A phenylalanine on a β-strand, with leucine, isoleucine and tyrosine side chains nearby, marks the site on our target, a WLM domain-containing protein from Mucoromycota. The binder is an antibody Fv.

Target sequence: MTIIIKSSVQRLLKEITNRRIIRKEIQQILNYTEYSRWDLGVFFVGDEIKELNLRYRNINKVTDILSFPFHQAIIPGKLPIPLTPEHKNLGDMIISLPYIIKWCKEHDEIVEKRLPVLYTHGICHLIGYDHENDEGYEMMNKKEQEILKKFWNWKKRCDDNNGSESESEGESESDDENEKD

Starting binder: VH: QVQLQQSGPRLVRPSQTLSLTCAISGDSGSISGQIWSWIRQSPSRGLEWLGRTQSLLRPRNDYAVSVKSRITVNPDTSRNQFTLQLNSVTPEDTALYYCARGATVGDRPRFSLFGYWGQGTLVTVSS VL: QSALTQPASVSGSPGQSITISCTGTSSDIGGYNLVNWYQQHPDKAPKVLLYEVSKRPSGVSSRFSGSKSGNTASLTISGLQAEDQADYHCSSLGSSQSVVFGGGTKLTVL

Modelled complex:
């Protein structure tokens, strides 16, 4: 099980979070799905996301997140049974940090609290939810809210029970899958 | 819009490697972030999906069971193209070979849906 | 067998309706709503006609419709026209993210 984290905006990313925190938050979100211990990738970028949005969605605008699912889901939330270890993979999320920083400033929100919302949104896309119609939108929103409720309860318990063990503090090591390749 | 242009030899000897190239061009035509497949067609077998590659953060290749011991599909982002290599060919590999791009609707990939196709390359495997 | 079964040929007269079947298994057609149909004229690459059983891409005539029951998908062409004479292929997602095609159906317009 591997969460690959890459960034073309590393200086900006380090001002907000670190790879250990990113990995812990994403892993915890995955634990509230049926796809815990599946691989995925997260790529933090700048405005180059506009070119990807144009190519992938035919929309010539920057956006906060794009998702590239590994699987075509059977129905929303249900992926095919993986027959090989390589198929235990959700795909990749592309997240634009400058967009999110600007959005958070305009909405008086904290970037560190916005990121888990985006991870949840991206993971829901990777497991086959979409918002092509009103029914799909409602299903996806319901799933996102279920996950986020559990996530914030977990985050609060960690802060209450383990002030010195807060995952926002550095555990002494990060997992070795933070690098490129 | 997007054009897929194929190239490669049309005659290959048995036991050799069949190599084909698919070059991508047109507006919004880039290999990164898309799903690219090779499909072949013969009178005896009809259309047959051979394999695919997706070139983004992590390469992902999937191959049909019938050829998976002999096939490699490789992206080449610097030349905006992808290739097929099929080793140890026999006359049963004689076919019209197509490259194709998977169609994507919204955020869901369509692995079995092919929206753009190359022009086709008829490859004969014969001594 | 993972290949999808189609009739080798069908025929019809202009103005009639015809139906082409595509039969698979519970591991492909029966397990997903991911049946696609392609039209192929001589010396040309296949073109998407329907996807996800019954959805039409922009530019495809409403004379083409699709359905699925159990392990069998169907393509129906109403108001048959001479230019509908072509080969028709079905496909589906198969096991392990593979793709399976039918053997193809030659439609002759009499």
């Amino acid at each position: 099980m591997t969460i690959i984290i890459k960034s073309s905006v590393q200086r900006l990313l380090k001002e907000i979070t670190n790879r250990r925190i990113i990995r812990k938050e994403i892993q915890q979100i995955l634990n509230y799905t049926e796809y815990s211990r599946w691989d995925l990738g997260v790529f933090f970028v700048g405005d180059e996301i506009k070119e990807l949005n144009l190519r992938y969605r035919n929309i010539n605008k920057v956006t906060d997140i794009l998702s590239f699912p590994f699987h075509q889901a059977i129905i929303p939330g249900k992926l095919p049974i993986p027959l090989t270890p390589e198929h235990k993979n959700l795909g990749d999320m592309i997240i634009s940090l400058p967009y999110i920083i600007k959005w958070c400033k305009e909405h008086d929100e904290i970037v560190e609290k916005r990121l888990p919302v985006l991870y949840t949104h991206g993971i829901c896309h990777l497991i086959g939810y979409d918002h092509e119609n009103d029914e799909g939108y409602e299903m996806m929103n319901k799933k996102e809210q279920e996950i986020l409720k559990k996530f914030w309860n977990w985050k609060k318990r960690c802060d209450d029970n383990n002030g010195s063990e807060s995952e926002s503090e550095g555990e002494s090591e990060s997992d070795d899958e933070n690098e490129k390749d | 819009q997007v054009q897929l242009q194929q190239s490669g030899p049309r005659l290959v000897r048995p036991s050799q490697t069949l190599s084909l190239t698919c070059a991508i061009s047109g507006d919004s035509g880039s290999i990164s972030g898309q799903i690219w497949s090779w499909i072949r067609q013969s009178p005896s077998r009809g259309l047959e999906w051979l394999g695919r590659t997706q070139s983004l953060l992590r390469p992902r290749n999937d191959y049909a069971v019938s050829v998976k011991s002999r096939i490699t599909v490789n992206p080449d982002t610097s030349r905006n193209q992808f290739t097929l290599q099929l080793n140890s060919v026999t006359p049963e590999d004689t076919a019209l070979y197509y490259c194709a791009r998977g169609a994507t609707v919204g955020d869901r990939p369509r692995f079995s849906l092919f929206g753009y196709w190359g022009q086709g390359t008829l490859v004969t495997v014969s001594s | 067998q993972s290949a999808l079964t189609q009739p080798a040929s069908v025929s019809g007269s202009p103005g009639q309706s015809i139906t082409i079947s595509c039969t698979g298994t519970s591991s492909d057609i029966g397990g997903y709503n991911l049946v696609n149909w392609y039209q192929q004229h001589p010396d040309k690459a296949p073109k998407v006609l329907l996807y996800e059983v019954s959805k039409r891409p922009s530019g495809v005539s409403s004379r083409f419709s699709g359905s699925k029951s159990g392990n069998t998908a169907s393509l129906t062409i109403s108001g048959l026209q001479a230019e509908d004479q072509a080969d028709y292929h079905c496909s589906s997602l198969g096991s392990s993210q593979s793709v399976v095609f039918g053997g193809g159906t030659k439609l002759t317009v009499l």

Every structure here is modeled, and every verdict on binding is a prediction drawn from that model, not a measurement. Binder residues are labelled heavy or light and numbered sequentially along each chain. Each design is compared with the parent sequence, the best one so far.

## Design 1: Across the heavy loops

Q: Heavy Leu57 rests on target Gly41, Phe43 and Asp92, and heavy Arg108 forms a salt bridge with target Asp130. Heavy Gln34 and Thr104 graze the target helix at Tyr56. What happens with heavy Gln34Tyr + Leu57Arg + Thr104Phe + Arg108Lys?

A: Predicted binding is sharply reduced, and no reliable pose emerges. Placing a charge against target Phe43 may be costly, but no single edit can be blamed.

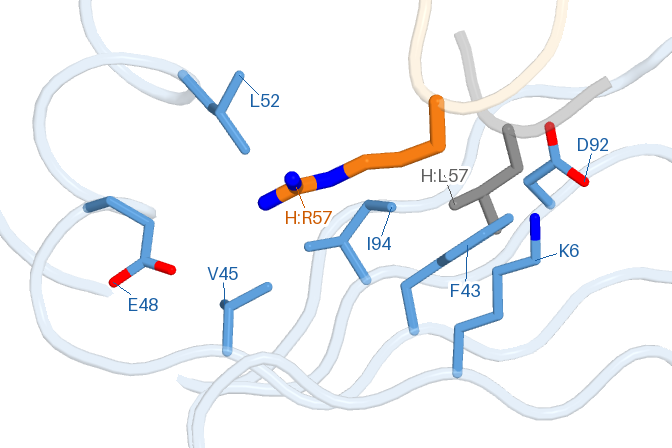
Heavy Leu57Arg near target Phe43, Asp92 and Ile94, with the old side chain gray, the new one orange and target residues blue. Dashes in these pictures mark polar contacts in a single prediction; some don't hold up in repeat predictions, and the text doesn't count them.

## Design 2: Heavy position 60

Q: Heavy Arg60 lies against target Phe70 and hydrogen-bonds to its backbone. How does heavy Arg60Ala fare?

A: Predicted binding is essentially unchanged, and the parent sequence stays. Alanine still touches target Phe70, while heavy Leu56 and Leu57 gain contacts with target Asp92, perhaps offsetting the lost hydrogen bond.

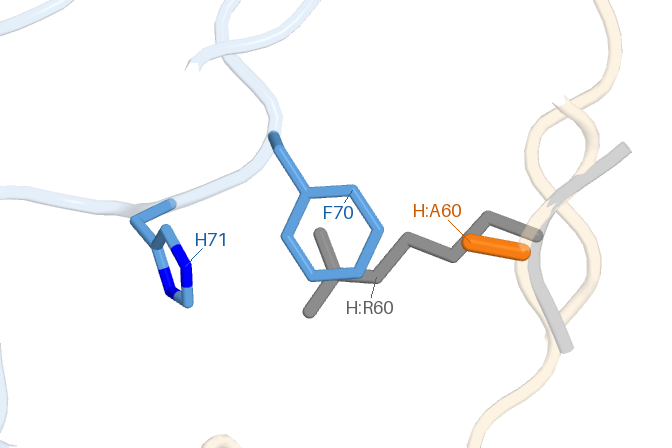
Heavy Arg60Ala beside target Phe70 and His71.

## Design 3: Both chains

Q: Heavy Phe111 covers target Phe70, His71 and Gln72, and light Gln97 hydrogen-bonds to that histidine. Heavy Gln34 skims target Arg55 and Tyr56, and heavy Arg108 pairs with target Asp130. What about heavy Gln34Met + heavy Arg108Lys + heavy Phe111Arg + light Gln97Asn?

A: The design ranks far lower. The binder cannot be placed with confidence, so contacts offer no explanation, though trading a packed ring for a charge is a plausible cost.

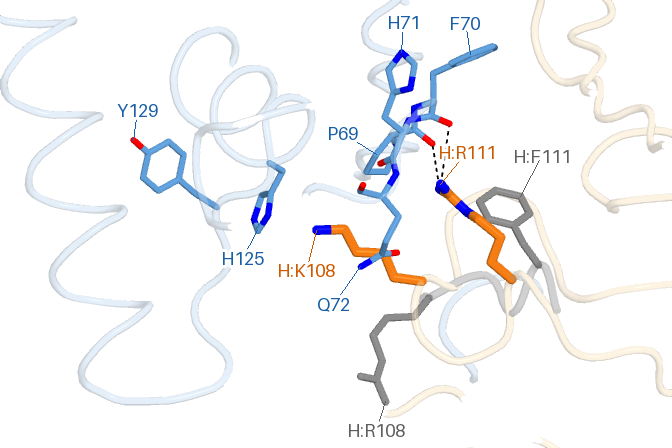
Heavy Phe111Arg + Arg108Lys near target Phe70, His71, Gln72 and His125, with the old binder laid onto the new pose.

## Design 4: Heavy position 56

Q: Heavy Leu56, in CDR-H2, nestles against target Phe68 and Ile94. What does heavy Leu56Gly do?

A: It greatly reduces predicted binding and leaves the pose uncertain. Glycine has no side chain to cover these hydrophobic strand residues, and it may also loosen the loop.

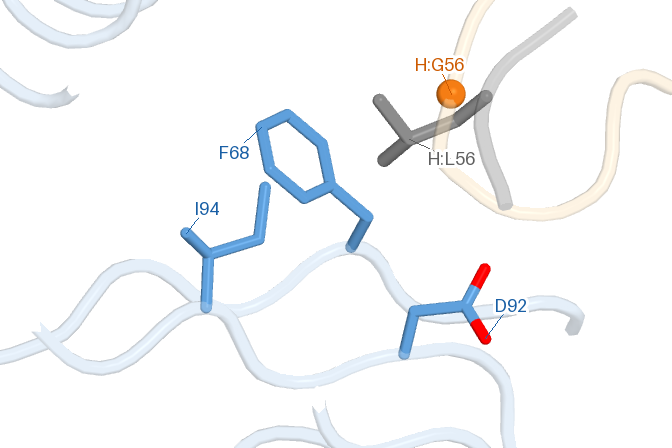
Heavy Leu56Gly with target Phe68, Asp92 and Ile94.

## Design 5: Heavy position 58

Q: Further along that loop, heavy Arg58 leans on target Ile4. Where does heavy Arg58Gly rank?

A: It ranks lower. Glycine makes no lasting target contact, and a new salt bridge from heavy Arg60 to target Asp92 apparently does not compensate. The arginine's carbon chain probably supplies useful packing.

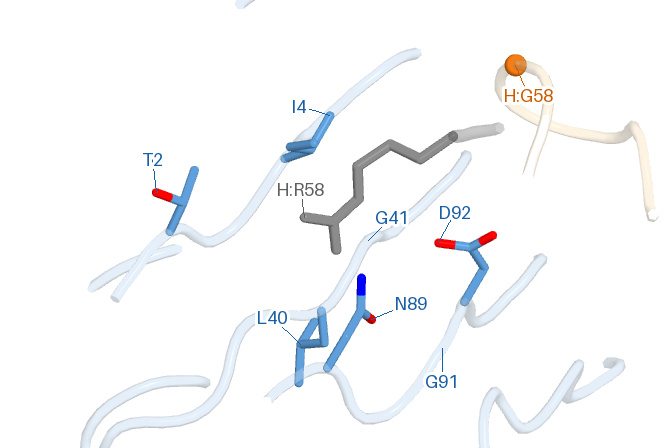
Heavy Arg58Gly near target Ile4, Gly91 and Asp92.

## Design 6: Lysine at heavy 56

Q: Lysine has a long carbon chain and a charged tip. How does heavy Leu56Lys do where leucine meets target Phe68 and Ile94?

A: Predicted binding is much reduced, with no dependable pose. Length alone seems insufficient, and burying a charge on this nonpolar patch is likely expensive.

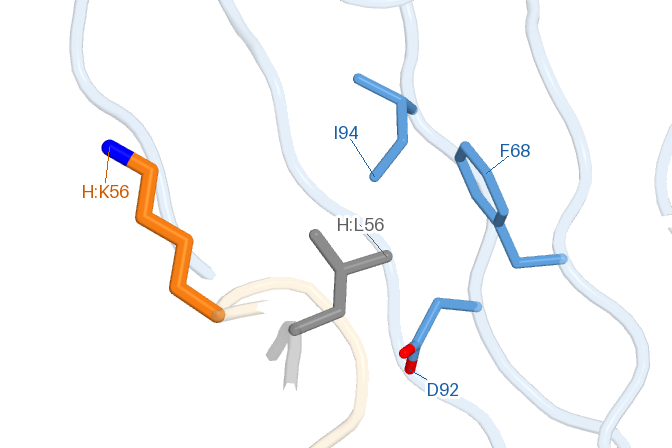
Heavy Leu56Lys with target Phe68, Asp92 and Ile94.

## Design 7: Tyrosine at heavy 58

Q: Heavy Arg58Tyr puts an aromatic ring where arginine touches target Ile4. What follows?

A: Predicted binding is reduced. Tyrosine misses target Ile4 and only brushes Asp92, while light Gln97 loses its hydrogen bond to target His71. A rigid ring may be unable to follow the arginine's path.

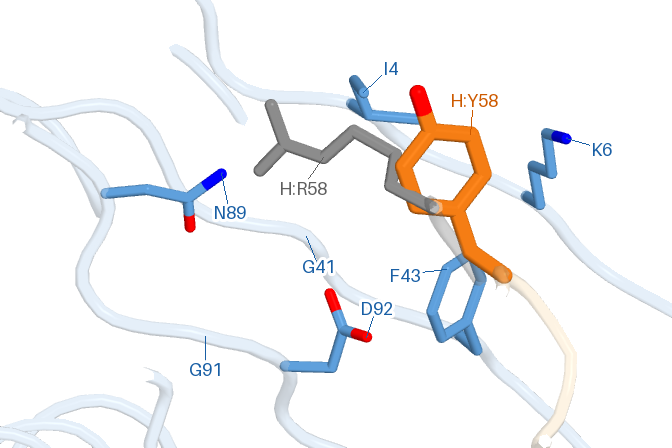
Heavy Arg58Tyr among target Ile4, Phe43 and Asp92.

## Design 8: Changing charges

Q: Heavy Phe111 and light Leu93 both contact target Gln72, heavy Arg108 pairs with target Asp130, and heavy Gln54 grazes target Phe68 and Pro69. What comes of heavy Gln54Lys + heavy Arg108Glu + heavy Phe111Tyr + light Leu93Arg?

A: This combination ranks far lower and yields no trustworthy complex. Glutamate could repel target Asp130, although that effect is not isolated.

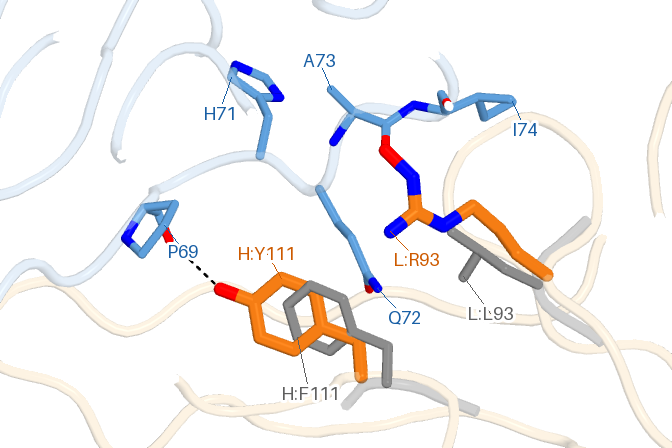
Heavy Phe111Tyr + light Leu93Arg near target His71, Gln72 and Ile74, with the old binder laid onto the new pose.

## Design 9: Glutamine at heavy 58

Q: Heavy Arg58Gln offers target Ile4 a flexible, neutral neighbor in place of arginine. Does the ranking move?

A: It stays about level, and the parent sequence is retained. Glutamine keeps the contact with target Ile4 that glycine and tyrosine lose, suggesting that packing matters more than charge here.

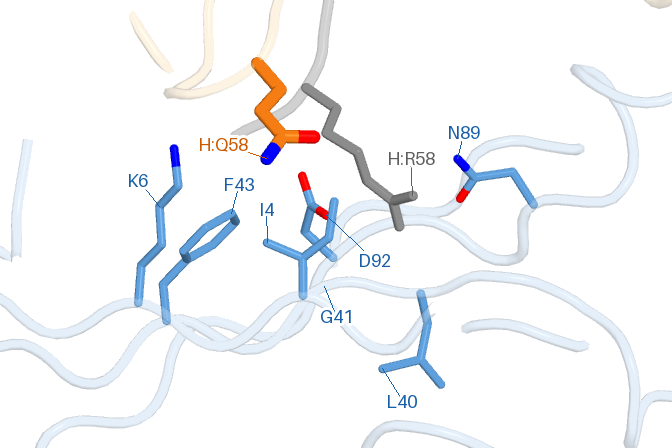
Heavy Arg58Gln beside target Ile4, Phe43 and Asp92.

## Design 10: Heavy position 110

Q: Heavy Arg110, in CDR-H3, makes only glancing contact with target Gln72. What does reversing its charge with heavy Arg110Asp do?

A: Predicted binding is improved, and the edit enters the parent sequence. Aspartate is just as marginal against target Gln72, while heavy Arg58 gains a hydrogen bond to the backbone of target Gly91. Local contacts do not explain the gain, which may reflect the loop's charge balance or shape.

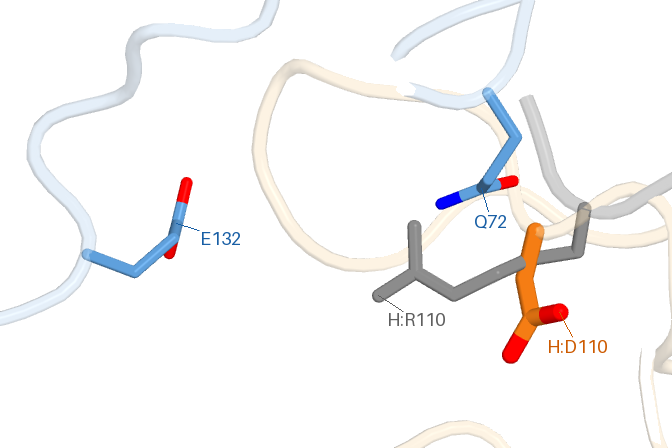
Heavy Arg110Asp with target Gln72 and Glu132.

## Design 11: CDR-H2 and CDR-H3

Q: Heavy Arg58 now reaches target Ile4, Asn89, Gly91 and Asp92. Heavy Arg60, Arg108 and Pro109 meet target Phe70, Asp130 and Pro69, respectively. How does heavy Arg58Tyr + Arg60Val + Arg108Asn + Pro109Gln compare?

A: It ranks far below the parent sequence, without a settled pose. The tyrosine is already unfavorable alone, and removing further hydrogen-bonding and salt-bridging arginines may add to the cost.

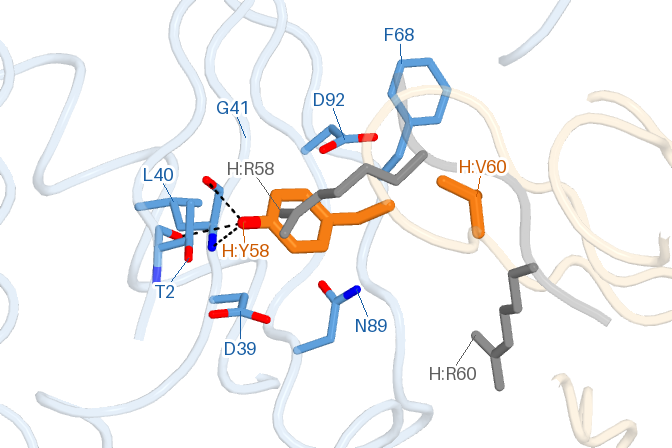
Heavy Arg58Tyr + Arg60Val near target Phe68, Asn89 and Asp92.

## Design 12: Light position 97

Q: Light Gln97, in CDR-L3, now lies against target His71 and Gln72 and hydrogen-bonds to the latter's backbone. What happens when light Gln97Asn shortens it by one carbon?

A: The design ranks higher and becomes the parent sequence. Asparagine bonds to the backbone of target Phe70 instead. Heavy Gln54 and Arg60 gain contacts with target Phe68, and heavy Leu56 reaches target Leu52. The shorter amide may let the binder seat better, outweighing losses that include heavy Arg58's contact with target Ile4. This edit is also part of design 3, so a poorly ranked group can contain an edit that helps in another setting.

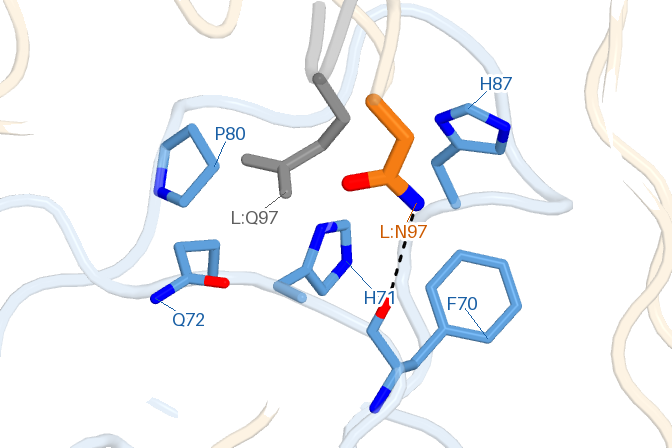
Light Gln97Asn beside target Phe70, His71 and Gln72.

## Design 13: Four loops

Q: Heavy Ser32 touches target Arg55, while heavy Pro59 has no regular partner. Heavy Phe111 rests on target Phe70 and His71 and makes a backbone hydrogen bond to target Gln72, which light Leu34 also contacts. What results from heavy Ser32Lys + heavy Pro59Gln + heavy Phe111Ile + light Leu34Asp?

A: Together they improve predicted binding, and all four are carried forward. Heavy Ile111 keeps the backbone bond and fits against target Gln72, from which light Asp34 largely withdraws. Heavy Lys32 stays on target Arg55, and heavy Gln59 remains free. Heavy Arg108 exchanges its salt bridge with target Asp130 for packing against target Tyr56. The rearranged fit may account for the gain, but no edit can be credited alone.

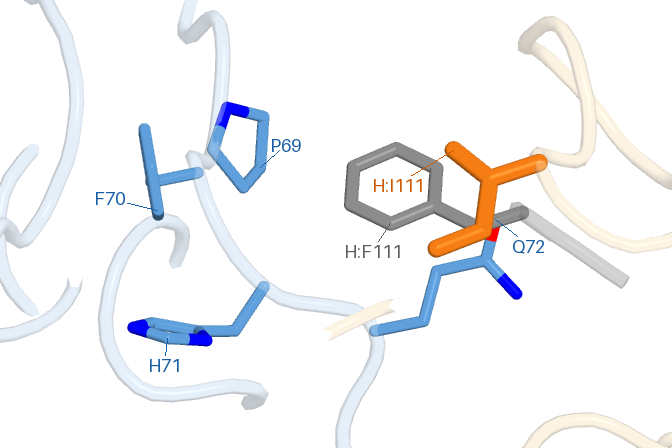
Heavy Phe111Ile with target Pro69, Phe70, His71 and Gln72.

## Design 14: Serine at heavy 56

Q: Heavy Leu56 now sits among target Leu52, Tyr56, Phe68 and Ile94. What is the effect of heavy Leu56Ser?

A: Predicted binding is severely reduced, and the model finds no convincing placement. Small, polar serine probably leaves the hydrophobic cluster unfilled. Together with the glycine and lysine results, this points to a need for nonpolar bulk.

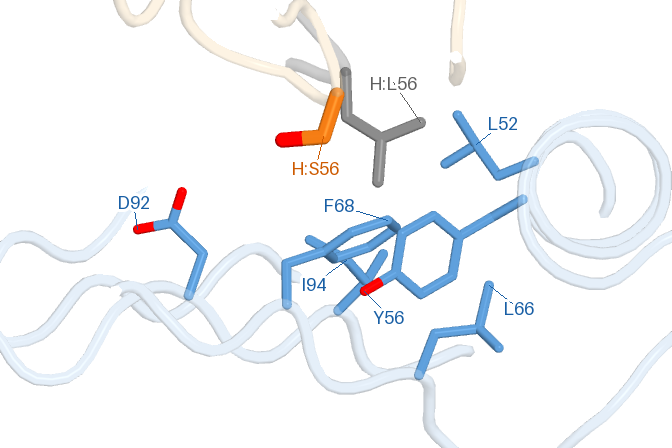
Heavy Leu56Ser among target Leu52, Tyr56, Phe68 and Ile94.

## Design 15: CDR-H2 and CDR-L3

Q: Heavy Gln54 contacts target Phe68, and heavy Arg60 spans target Phe68 to Phe70 while pairing with target Asp92. Light Leu93 skims target Gln72, and light Ser96 engages target His87. Where does heavy Gln54Ala + heavy Arg60Leu + light Leu93Val + light Ser96Lys land?

A: It ranks far lower, with its pose unresolved. Leucine cannot replace the polar bonds of heavy Arg60, which are more extensive now than when alanine is tolerated in design 2. The other edits may matter just as much.

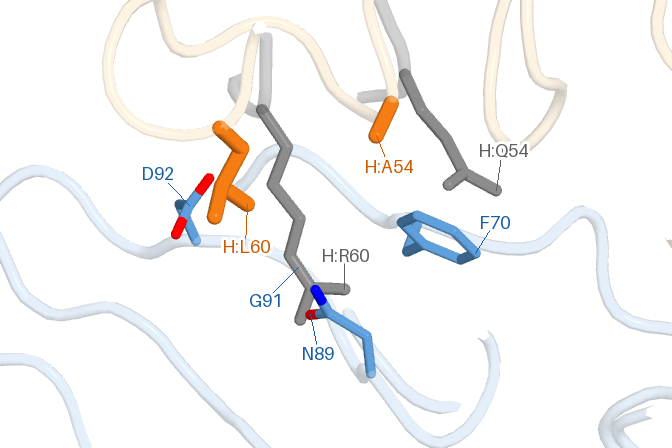
Heavy Arg60Leu + Gln54Ala near target Phe70, Asn89 and Asp92, with the old binder laid onto the new pose.

## Design 16: Heavy position 33

Q: Heavy Gly33, in CDR-H1, scarcely reaches target Arg55 and Tyr56. What does adding a side chain with heavy Gly33Leu do?

A: Predicted binding is strongly reduced. The new leucine touches target Leu52, but heavy Leu56 loses target Leu52 and Tyr56, and heavy Lys32 loses target Arg55. Although heavy Leu57 gains contacts, the added bulk appears to displace better packing along the helix.

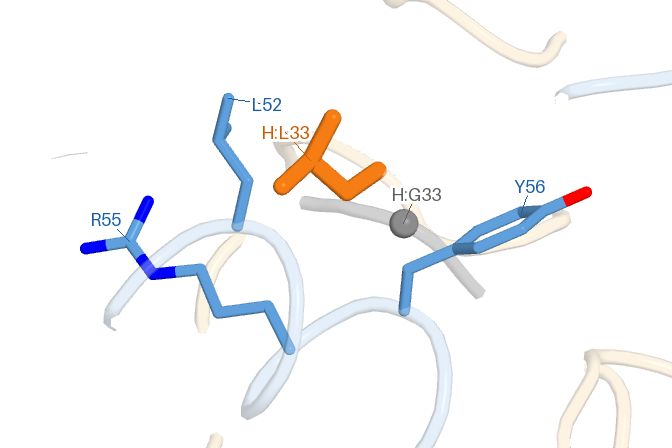
Heavy Gly33Leu beside target Leu52, Arg55 and Tyr56.

## What the target favors

Design 13 is the best overall and ranks far higher than the start, with a confidently modeled interface. It carries heavy Ser32Lys + Pro59Gln + Arg110Asp + Phe111Ile and light Leu34Asp + Gln97Asn.

Final binder: VH: QVQLQQSGPRLVRPSQTLSLTCAISGDSGSIKGQIWSWIRQSPSRGLEWLGRTQSLLRQRNDYAVSVKSRITVNPDTSRNQFTLQLNSVTPEDTALYYCARGATVGDRPDISLFGYWGQGTLVTVSS VL: QSALTQPASVSGSPGQSITISCTGTSSDIGGYNDVNWYQQHPDKAPKVLLYEVSKRPSGVSSRFSGSKSGNTASLTISGLQAEDQADYHCSSLGSSNSVVFGGGTKLTVL

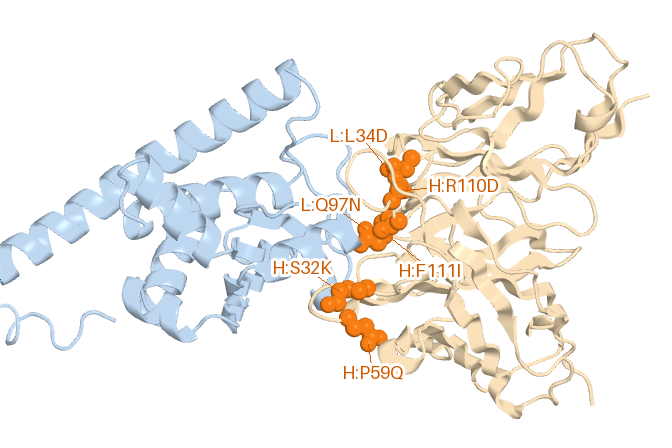
The final complex, with the target pale blue, the binder pale orange and side chains that differ from the start as orange spheres.

The predictions most clearly favor leucine at heavy 56, against target Leu52, Tyr56, Phe68 and Ile94. Heavy Leu57 extends this hydrophobic core to target Phe43. Beside it, heavy 58 suits a long, flexible side chain, and in the final model both heavy Arg58 and Arg60 pair with target Asp92.

Along the target loop from Phe70 to Gln72, the predictions favor the short amide of light Asn97 and prefer aspartate to arginine at heavy 110. Heavy 111 keeps its backbone hydrogen bond with either phenylalanine or isoleucine.

They argue against glycine, serine or lysine at heavy 56, glycine or tyrosine at heavy 58, and leucine's bulk at heavy 33, where a new contact appears to come at the expense of the core.